# Charge and Shape in a Minibinder for a Listeria NUDIX Hydrolase

How does a small protein grip a surface where charged and hydrophobic side chains sit close together? Covering hydrophobic groups is generally favorable, but stripping water from a charge costs energy that new interactions must repay. This site on a NUDIX hydrolase from Listeria poses that problem to a 75-residue minibinder.

Target sequence: MKRSIHVQAFVYNEKKDEILIVRNRNLAWAFPGGHVEANQTMEEALASIVKEQTNIDIEIESILHCKERRATWEHVCTFVFRAKPVGEMIATSSDDNIFRVKWIPIPLADDLLPIDQLSLNELVRSEGVLYENYT

Starting binder: GMQKVFQVTIGKYLAEAFWDEDYGDFELVVKDLERPGDKSNDIIIPFKDVSEVTEENIRKVLKENLEKIVKVNRQ

Structure prediction before any mutation:
Amino acid sequence: MKRSIHVQAFVYNEKKDEILIVRNRNLAWAFPGGHVEANQTMEEALASIVKEQTNIDIEIESILHCKERRATWEHVCTFVFRAKPVGEMIATSSDDNIFRVKWIPIPLADDLLPIDQLSLNELVRSEGVLYENYT
Amino acid sequence: GMQKVFQVTIGKYLAEAFWDEDYGDFELVVKDLERPGDKSNDIIIPFKDVSEVTEENIRKVLKENLEKIVKVNRQ
């Protein structure tokens, strides 16, 4: 049984009412995200992953959602963070596993993303809970 | 940009076709309405030609890929 921490970013551009989504090797659209390595915090991992997958710099705001999956071969805890883009807004990917990156209006993104427990409108309205890093 | 151009529900599956203007092709997003909450429930099956975006062809594509969809959800 391998335990891992995964992070995902709900990167919301409030000015345009758009979010950042990626299409990876599973061929499904998803929030940018990935595995947290043993030598990094969730904040460090998320910033690095989003930069690699989308070229967007982010400011992390809060934790919106936590998901746990325990299966025969893996035990994964996933944290979904609210973040805002900072600086340049041109989204491109330098990650070989990412086929496409888009800024997408909320209504269309809700149709493209897998069905989830919380809708995108609920995520937009949620302030989440404080993330503190004492490292 | 991107826009949804067609959708159909076939049994428990919702199939939605999107025109992707930036890449010049169509994407078919298939969702299992009975297995929400996990990203492994969906797959994208790309179309390359607008003539392929019909209910008949979407039903055919779903039948041809049902094993793939089922395996992703049951592993």

All structures here are predicted, and every verdict on binding is computed from them rather than measured. Each candidate is made from, and compared with, the best design so far, called the incumbent.

## 1. I44E

Predicted binding strength for I44E seems level with the starting design, which remains the incumbent. On binder strand 4, Ile44 rests against target Arg23, whereas glutamate forms salt bridges with target Arg23 and Arg25. Binder Asp42 also pairs with that Arg23. The new ion pairs may only just repay the cost of shedding water.

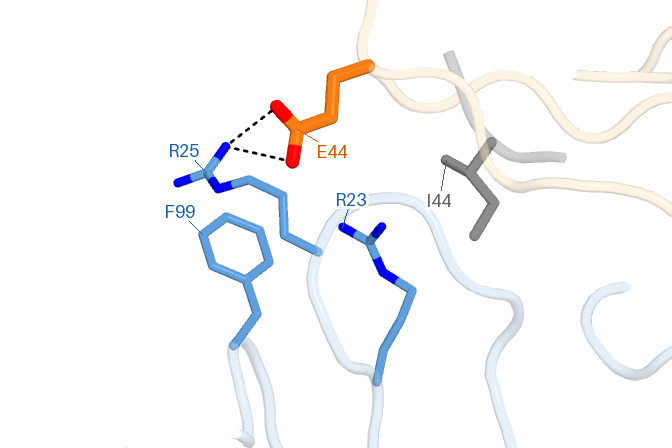
I44E, with the old binder overlaid on the new pose: old side chain gray, new one orange, and target Arg23, Arg25 and Phe99 blue. In every panel, a dashed line is a polar contact in that particular model; only those that persist from model to model count as bonds in the text.

## 2. M2E, K31I and I44L

Against the target, the candidate combining M2E, K31I and I44L is predicted to perform worse than the incumbent. Binder Met2 normally lies against target Lys102, Ile104, Leu108 and Leu112, while binder Lys31 hydrogen-bonds to the backbone of target Asp111. The variant cannot be placed reliably. Putting a charge in a greasy patch or losing that bond could hurt, but the three mutations cannot be separated.

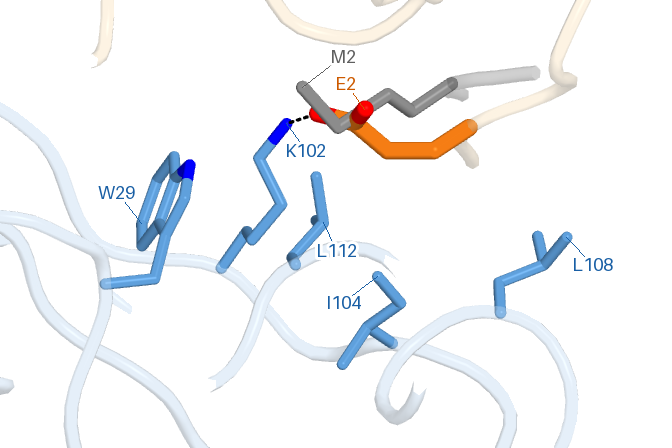
M2E, with target Trp29, Lys102, Ile104, Leu108 and Leu112.

## 3. Y23T

With Y23T, modelled recognition of the target is poorer. Tyr23, in a binder loop, leans on target Arg100. Threonine is probably too short to replace a ring lying against arginine, although the variant's position is too uncertain to confirm this.

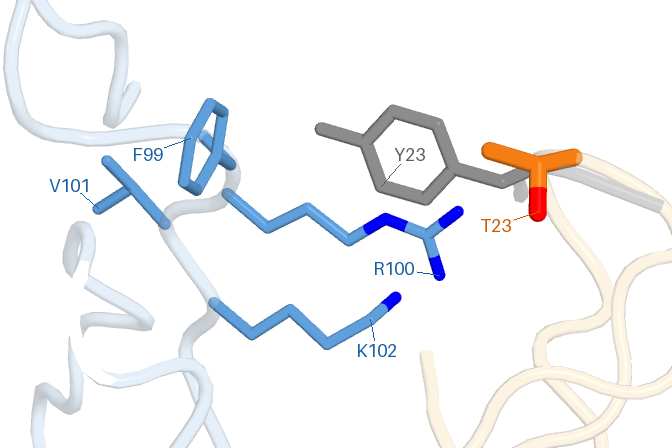
Y23T overlaid on the earlier pose, with target Phe99, Arg100, Val101 and Lys102.

## 4. Y23F

The binder bearing Y23F is expected to stick about as well as the incumbent, so tyrosine stays. Phenylalanine keeps the contact with target Arg100 and also touches target Lys102. Read alongside threonine, this suggests that the ring matters and the hydroxyl is dispensable.

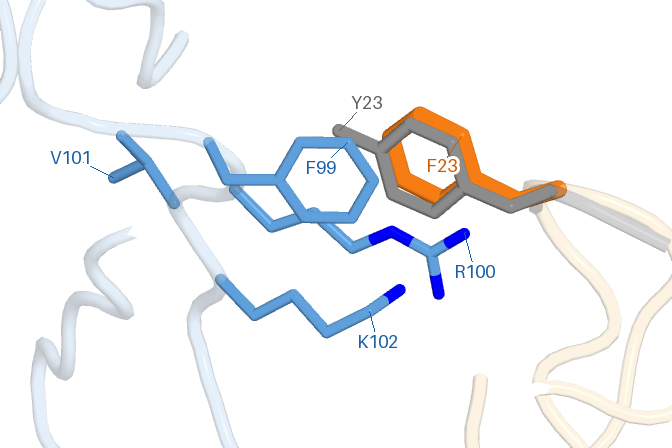
Y23F, with target Phe99, Arg100, Val101 and Lys102.

## 5. D20L, D22H and E27Y

With D20L, D22H and E27Y together, predicted affinity goes down. In the incumbent, Asp20 pairs with target Arg100 and Lys102, Asp22 with target Lys102, and Glu27 with target Arg23 and Arg100. No dependable pose emerges for the variant. Withdrawing three acids from a basic patch plausibly explains the loss, though each one's share is unknown.

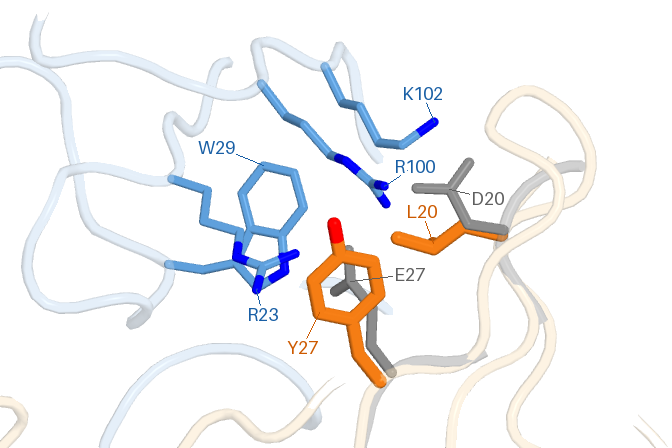
E27Y and D20L overlaid on the earlier pose, with target Arg23, Trp29, Arg100 and Lys102.

## 6. P36N

Computed binding strength for P36N seems level with the incumbent, which is retained. Pro36, in a binder loop, only grazes target Ile115, and asparagine makes no lasting contact. Little appears to be at stake here.

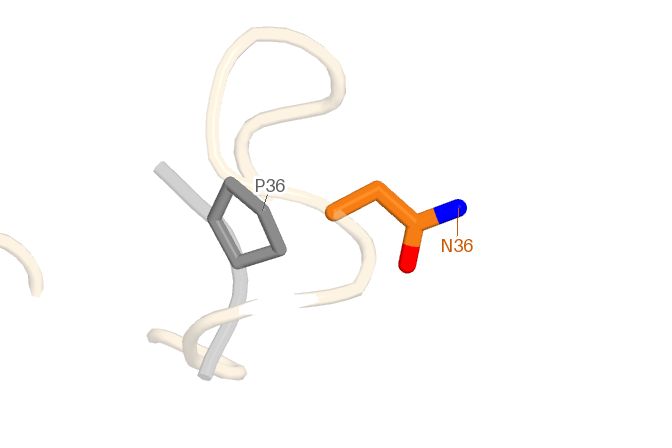
P36N, with the old binder overlaid on the new pose and no target residue near enough to draw.

## 7. D42A

The D42A candidate performs far better in prediction and becomes the incumbent. On binder strand 4, Asp42 hardly reaches target Ala28 and Pro114, whereas alanine settles against that proline. Binder Lys31 gains a hydrogen bond to the target backbone at Asp110, and binder Asn41 gains one at Ile115, although binder Lys39 leaves the proline.

A carboxylate beside nonpolar residues is poorly compensated for lost water. A small methyl group probably lets the surfaces fit more closely, which would explain why other residues benefit.

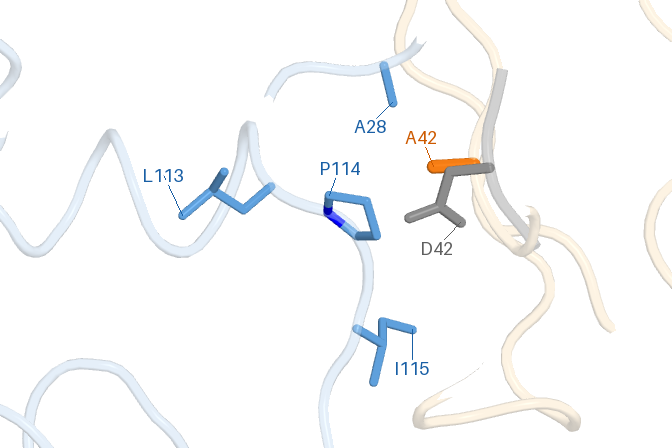
D42A, with target Ala28, Leu113, Pro114 and Ile115.

## 8. M2Y

With M2Y, predicted recognition is far poorer. Met2, on binder strand 1, nestles against target Lys102, Ile104 and Leu112. Tyrosine keeps these partners, adds target Leu108 and hydrogen-bonds to target Trp29. However, binder Glu27, Lys31 and Asn41 lose interactions with target Trp29, Asp110 and Ile115, respectively. The rigid ring may fit locally while disturbing the wider interface.

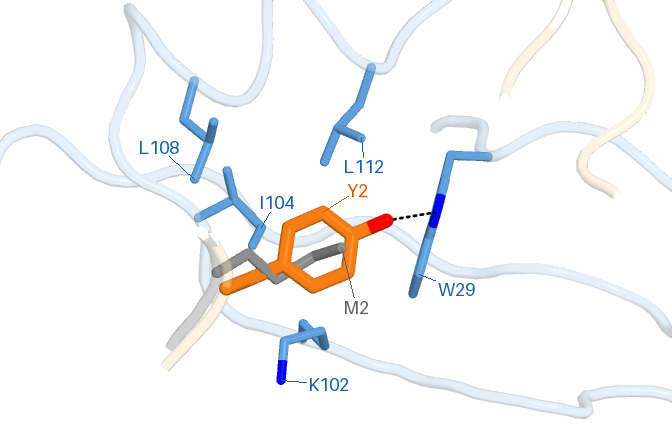
M2Y, with target Trp29, Lys102, Ile104, Leu108 and Leu112.

## 9. K31M

The binder bearing K31M is expected to hold the target far less well than the incumbent. From binder strand 3, Lys31 donates hydrogen bonds to the backbone of target Asp110, Asp111 and Leu113, where a helix ends. Exposed carbonyls at such an end suit an ammonium group. Methionine has similar reach but lacks that group, and it finds no steady contact. The pose shifts, and binder Asn41 and Ala42 lose their hold on target Ile115 and Pro114.

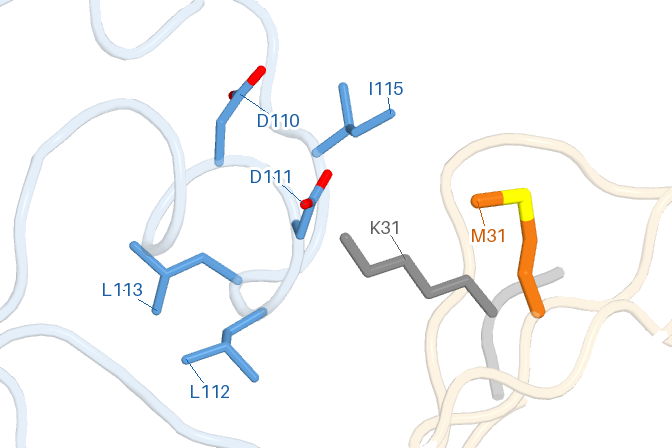
K31M, with target Asp110, Asp111, Leu112, Leu113 and Ile115.

## 10. E27H

E27H lowers predicted affinity. Glu27, on binder strand 3, forms salt bridges with target Arg23 and Arg100 and a hydrogen bond with target Trp29. Histidine hydrogen-bonds to both arginines but gives up the salt bridges and the tryptophan. A mostly neutral ring appears to be an incomplete substitute for negative charge.

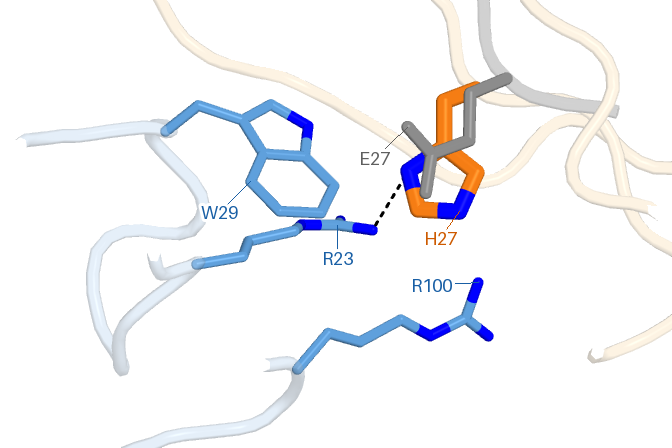
E27H, with target Arg23, Trp29 and Arg100.

## 11. E27I

Predicted binding strength for E27I seems far lower than for the incumbent. Isoleucine can offer target Arg23, Trp29 and Arg100 neither charge nor side-chain hydrogen bonds, and the variant has no trustworthy pose. The order of glutamate, histidine and isoleucine suggests that both properties count.

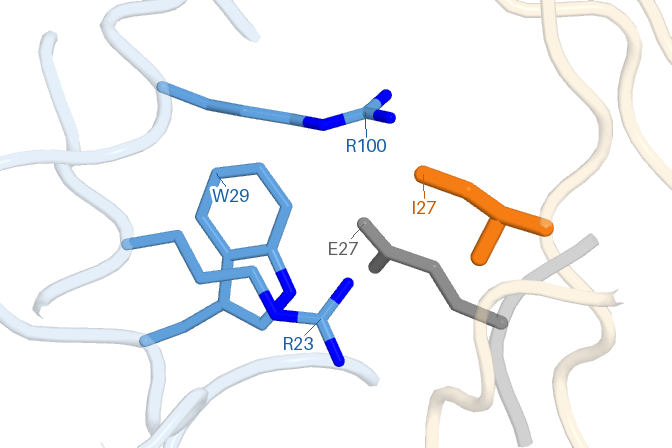
E27I, with target Arg23, Trp29 and Arg100.

## 12. Q3I, E16I and N41A

The candidate with Q3I, E16I and N41A is predicted to perform better, and all three mutations carry forward. On binder strand 2, Glu16 holds a like charge near target Asp111, while isoleucine lies against that residue without the repulsion. Binder Ile3 has no steady target partner. Binder Ala41 gives up the hydrogen bond to target Ile115, while the backbone of binder Ala42 gains one to target Arg23. Relief of repulsion is a plausible reason, but no variant isolates it.

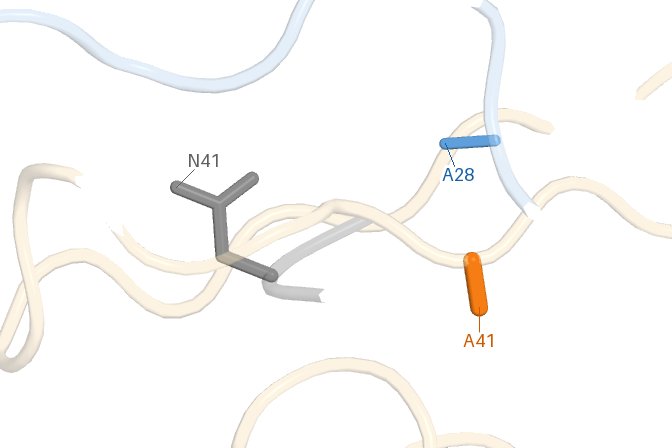
N41A, with the old binder overlaid on the new pose and target Ala28 drawn.

## 13. F18W

With F18W, modelled recognition is poorer than for the new incumbent. Phe18, on binder strand 2, covers target Leu108, Asp111 and Leu112. Tryptophan meets the same residues, but the bond from binder Ala42 to target Arg23 disappears. The extra bulk wins no new partner and may alter how the binder sits.

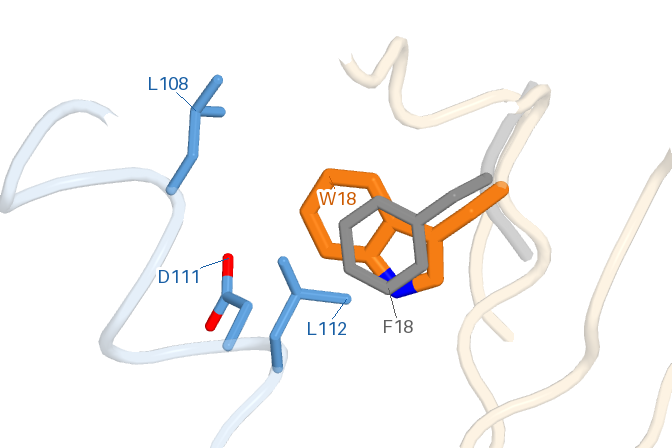
F18W, with target Leu108, Asp111 and Leu112.

## 14. K4I

The binder bearing K4I is expected to stick less well than the incumbent. Lys4, on binder strand 1, forms a salt bridge with target Asp111. Isoleucine touches that aspartate and target Leu108, but the added nonpolar contact apparently cannot replace the charge pair.

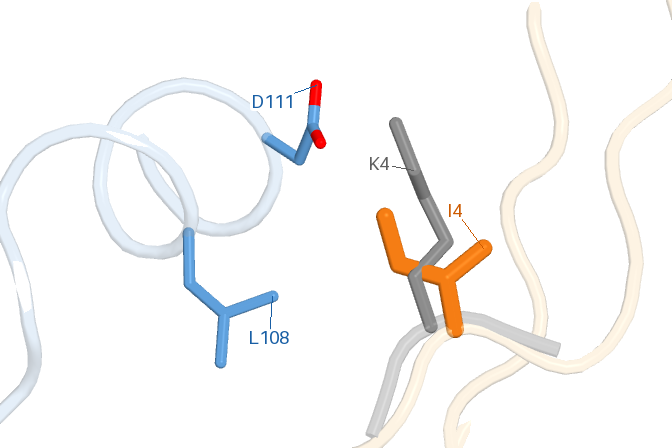
K4I, with target Leu108 and Asp111.

## 15. D32A

Predicted affinity falls with D32A. At this position on binder strand 3, aspartate and alanine alike only brush target Ile115. The contacts do not explain the loss.

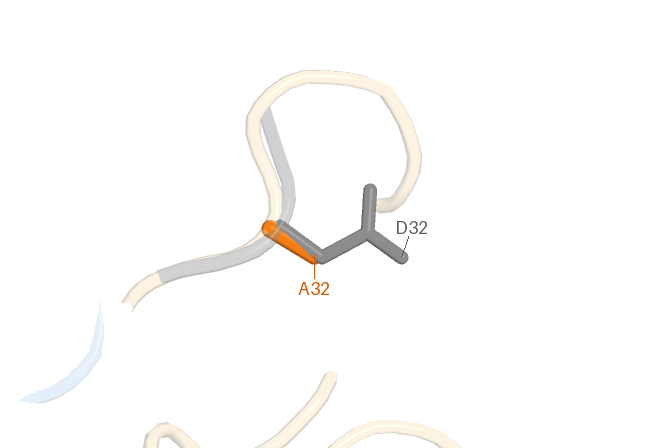
D32A, with no target residue near enough to draw.

## 16. K31S

Computed binding strength for K31S seems lower than for the incumbent. Serine still touches target Ile115 but makes none of lysine's bonds to the backbone of target Asp110, Asp111 and Leu113. Together with methionine, it suggests that this position needs both length and a charged tip.

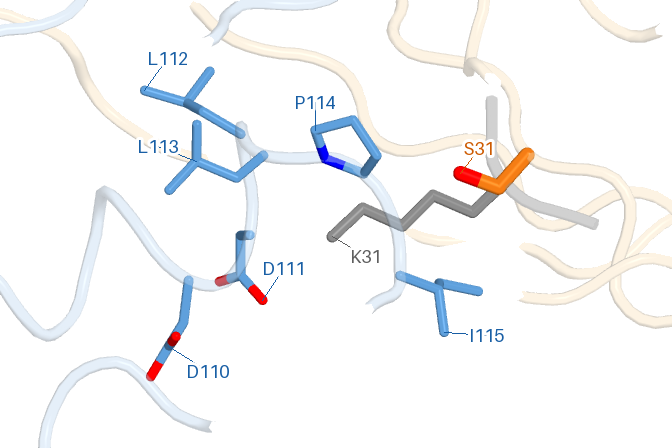
K31S, with target residues Asp110 through Ile115.

## 17. D32E

The D32E candidate performs better in prediction and becomes the incumbent. Glutamate, like aspartate, scarcely reaches target Ile115. Elsewhere, binder Asp38 gains a salt bridge with target Lys67, and binder Ser40 pairs backbone to backbone with target Trp29, while binder Ile44 leaves target Arg23. The longer acid may act indirectly, by repositioning the following binder loop.

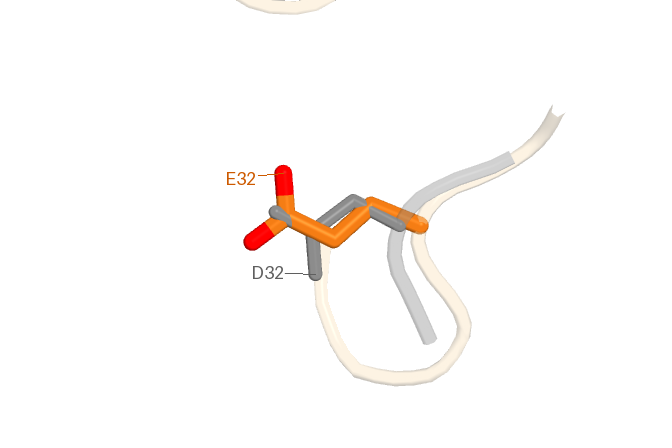
D32E, with no target residue near enough to draw.

## 18. E32V, G37M and S40V

With E32V, G37M and S40V, predicted recognition is far poorer. The incumbent's Gly37 hydrogen-bonds to the target backbone at Ile115, and its Ser40 does so at Trp29 and Leu112. Methionine and valine offer only nonpolar contact instead. Binder Val32 has no steady partner, and the salt bridge to target Lys67 is lost. The missing polar links probably matter, but no single mutation can be blamed.

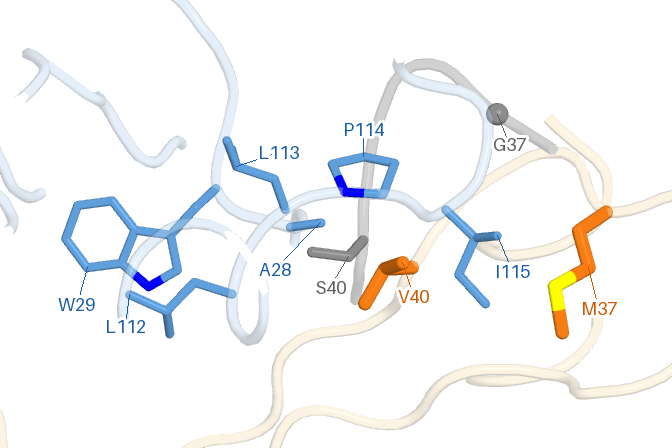
S40V and G37M, with target Ala28, Trp29 and Leu112 through Ile115.

## What this target wants

The overall best design is candidate 17, which carries Q3I, E16I, D32E, N41A and D42A. Its interface is confidently modelled, and it is predicted to bind far better than the start.

Final sequence: GMIKVFQVTIGKYLAIAFWDEDYGDFELVVKELERPGDKSAAIIIPFKDVSEVTEENIRKVLKENLEKIVKVNRQ

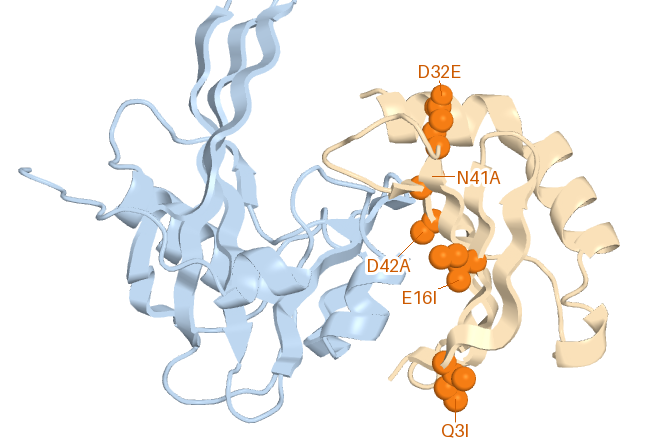
The final complex, with the target pale blue, the binder pale orange and side chains that differ from the start as orange spheres.

The predictions favor acids facing target Arg23, Arg100 and Lys102. The evidence is clearest for binder Glu27, with binder Asp20, Asp22 and Asp25 completing the modelled network. At the target helix ending near Leu112, they favor lysines: binder Lys31 for the backbone carbonyls and binder Lys4 for target Asp111.

The hydrophobic patch around target Leu112 suits binder Met2 and Phe18, and target Arg100 suits an aromatic ring at binder position 23. Alanine is strongly preferred to aspartate at binder position 42. Binder Glu32 seems to help indirectly, while binder Gly37 and Ser40 appear worth keeping, though they are tested only in combination.

The predictions argue against bulkier rings at binder positions 2 and 18, against neutralizing its positions 4, 27 or 31, and possibly against an acid at its position 16. Extra contacts at one residue are no guarantee of progress, so judge each mutation across the whole interface.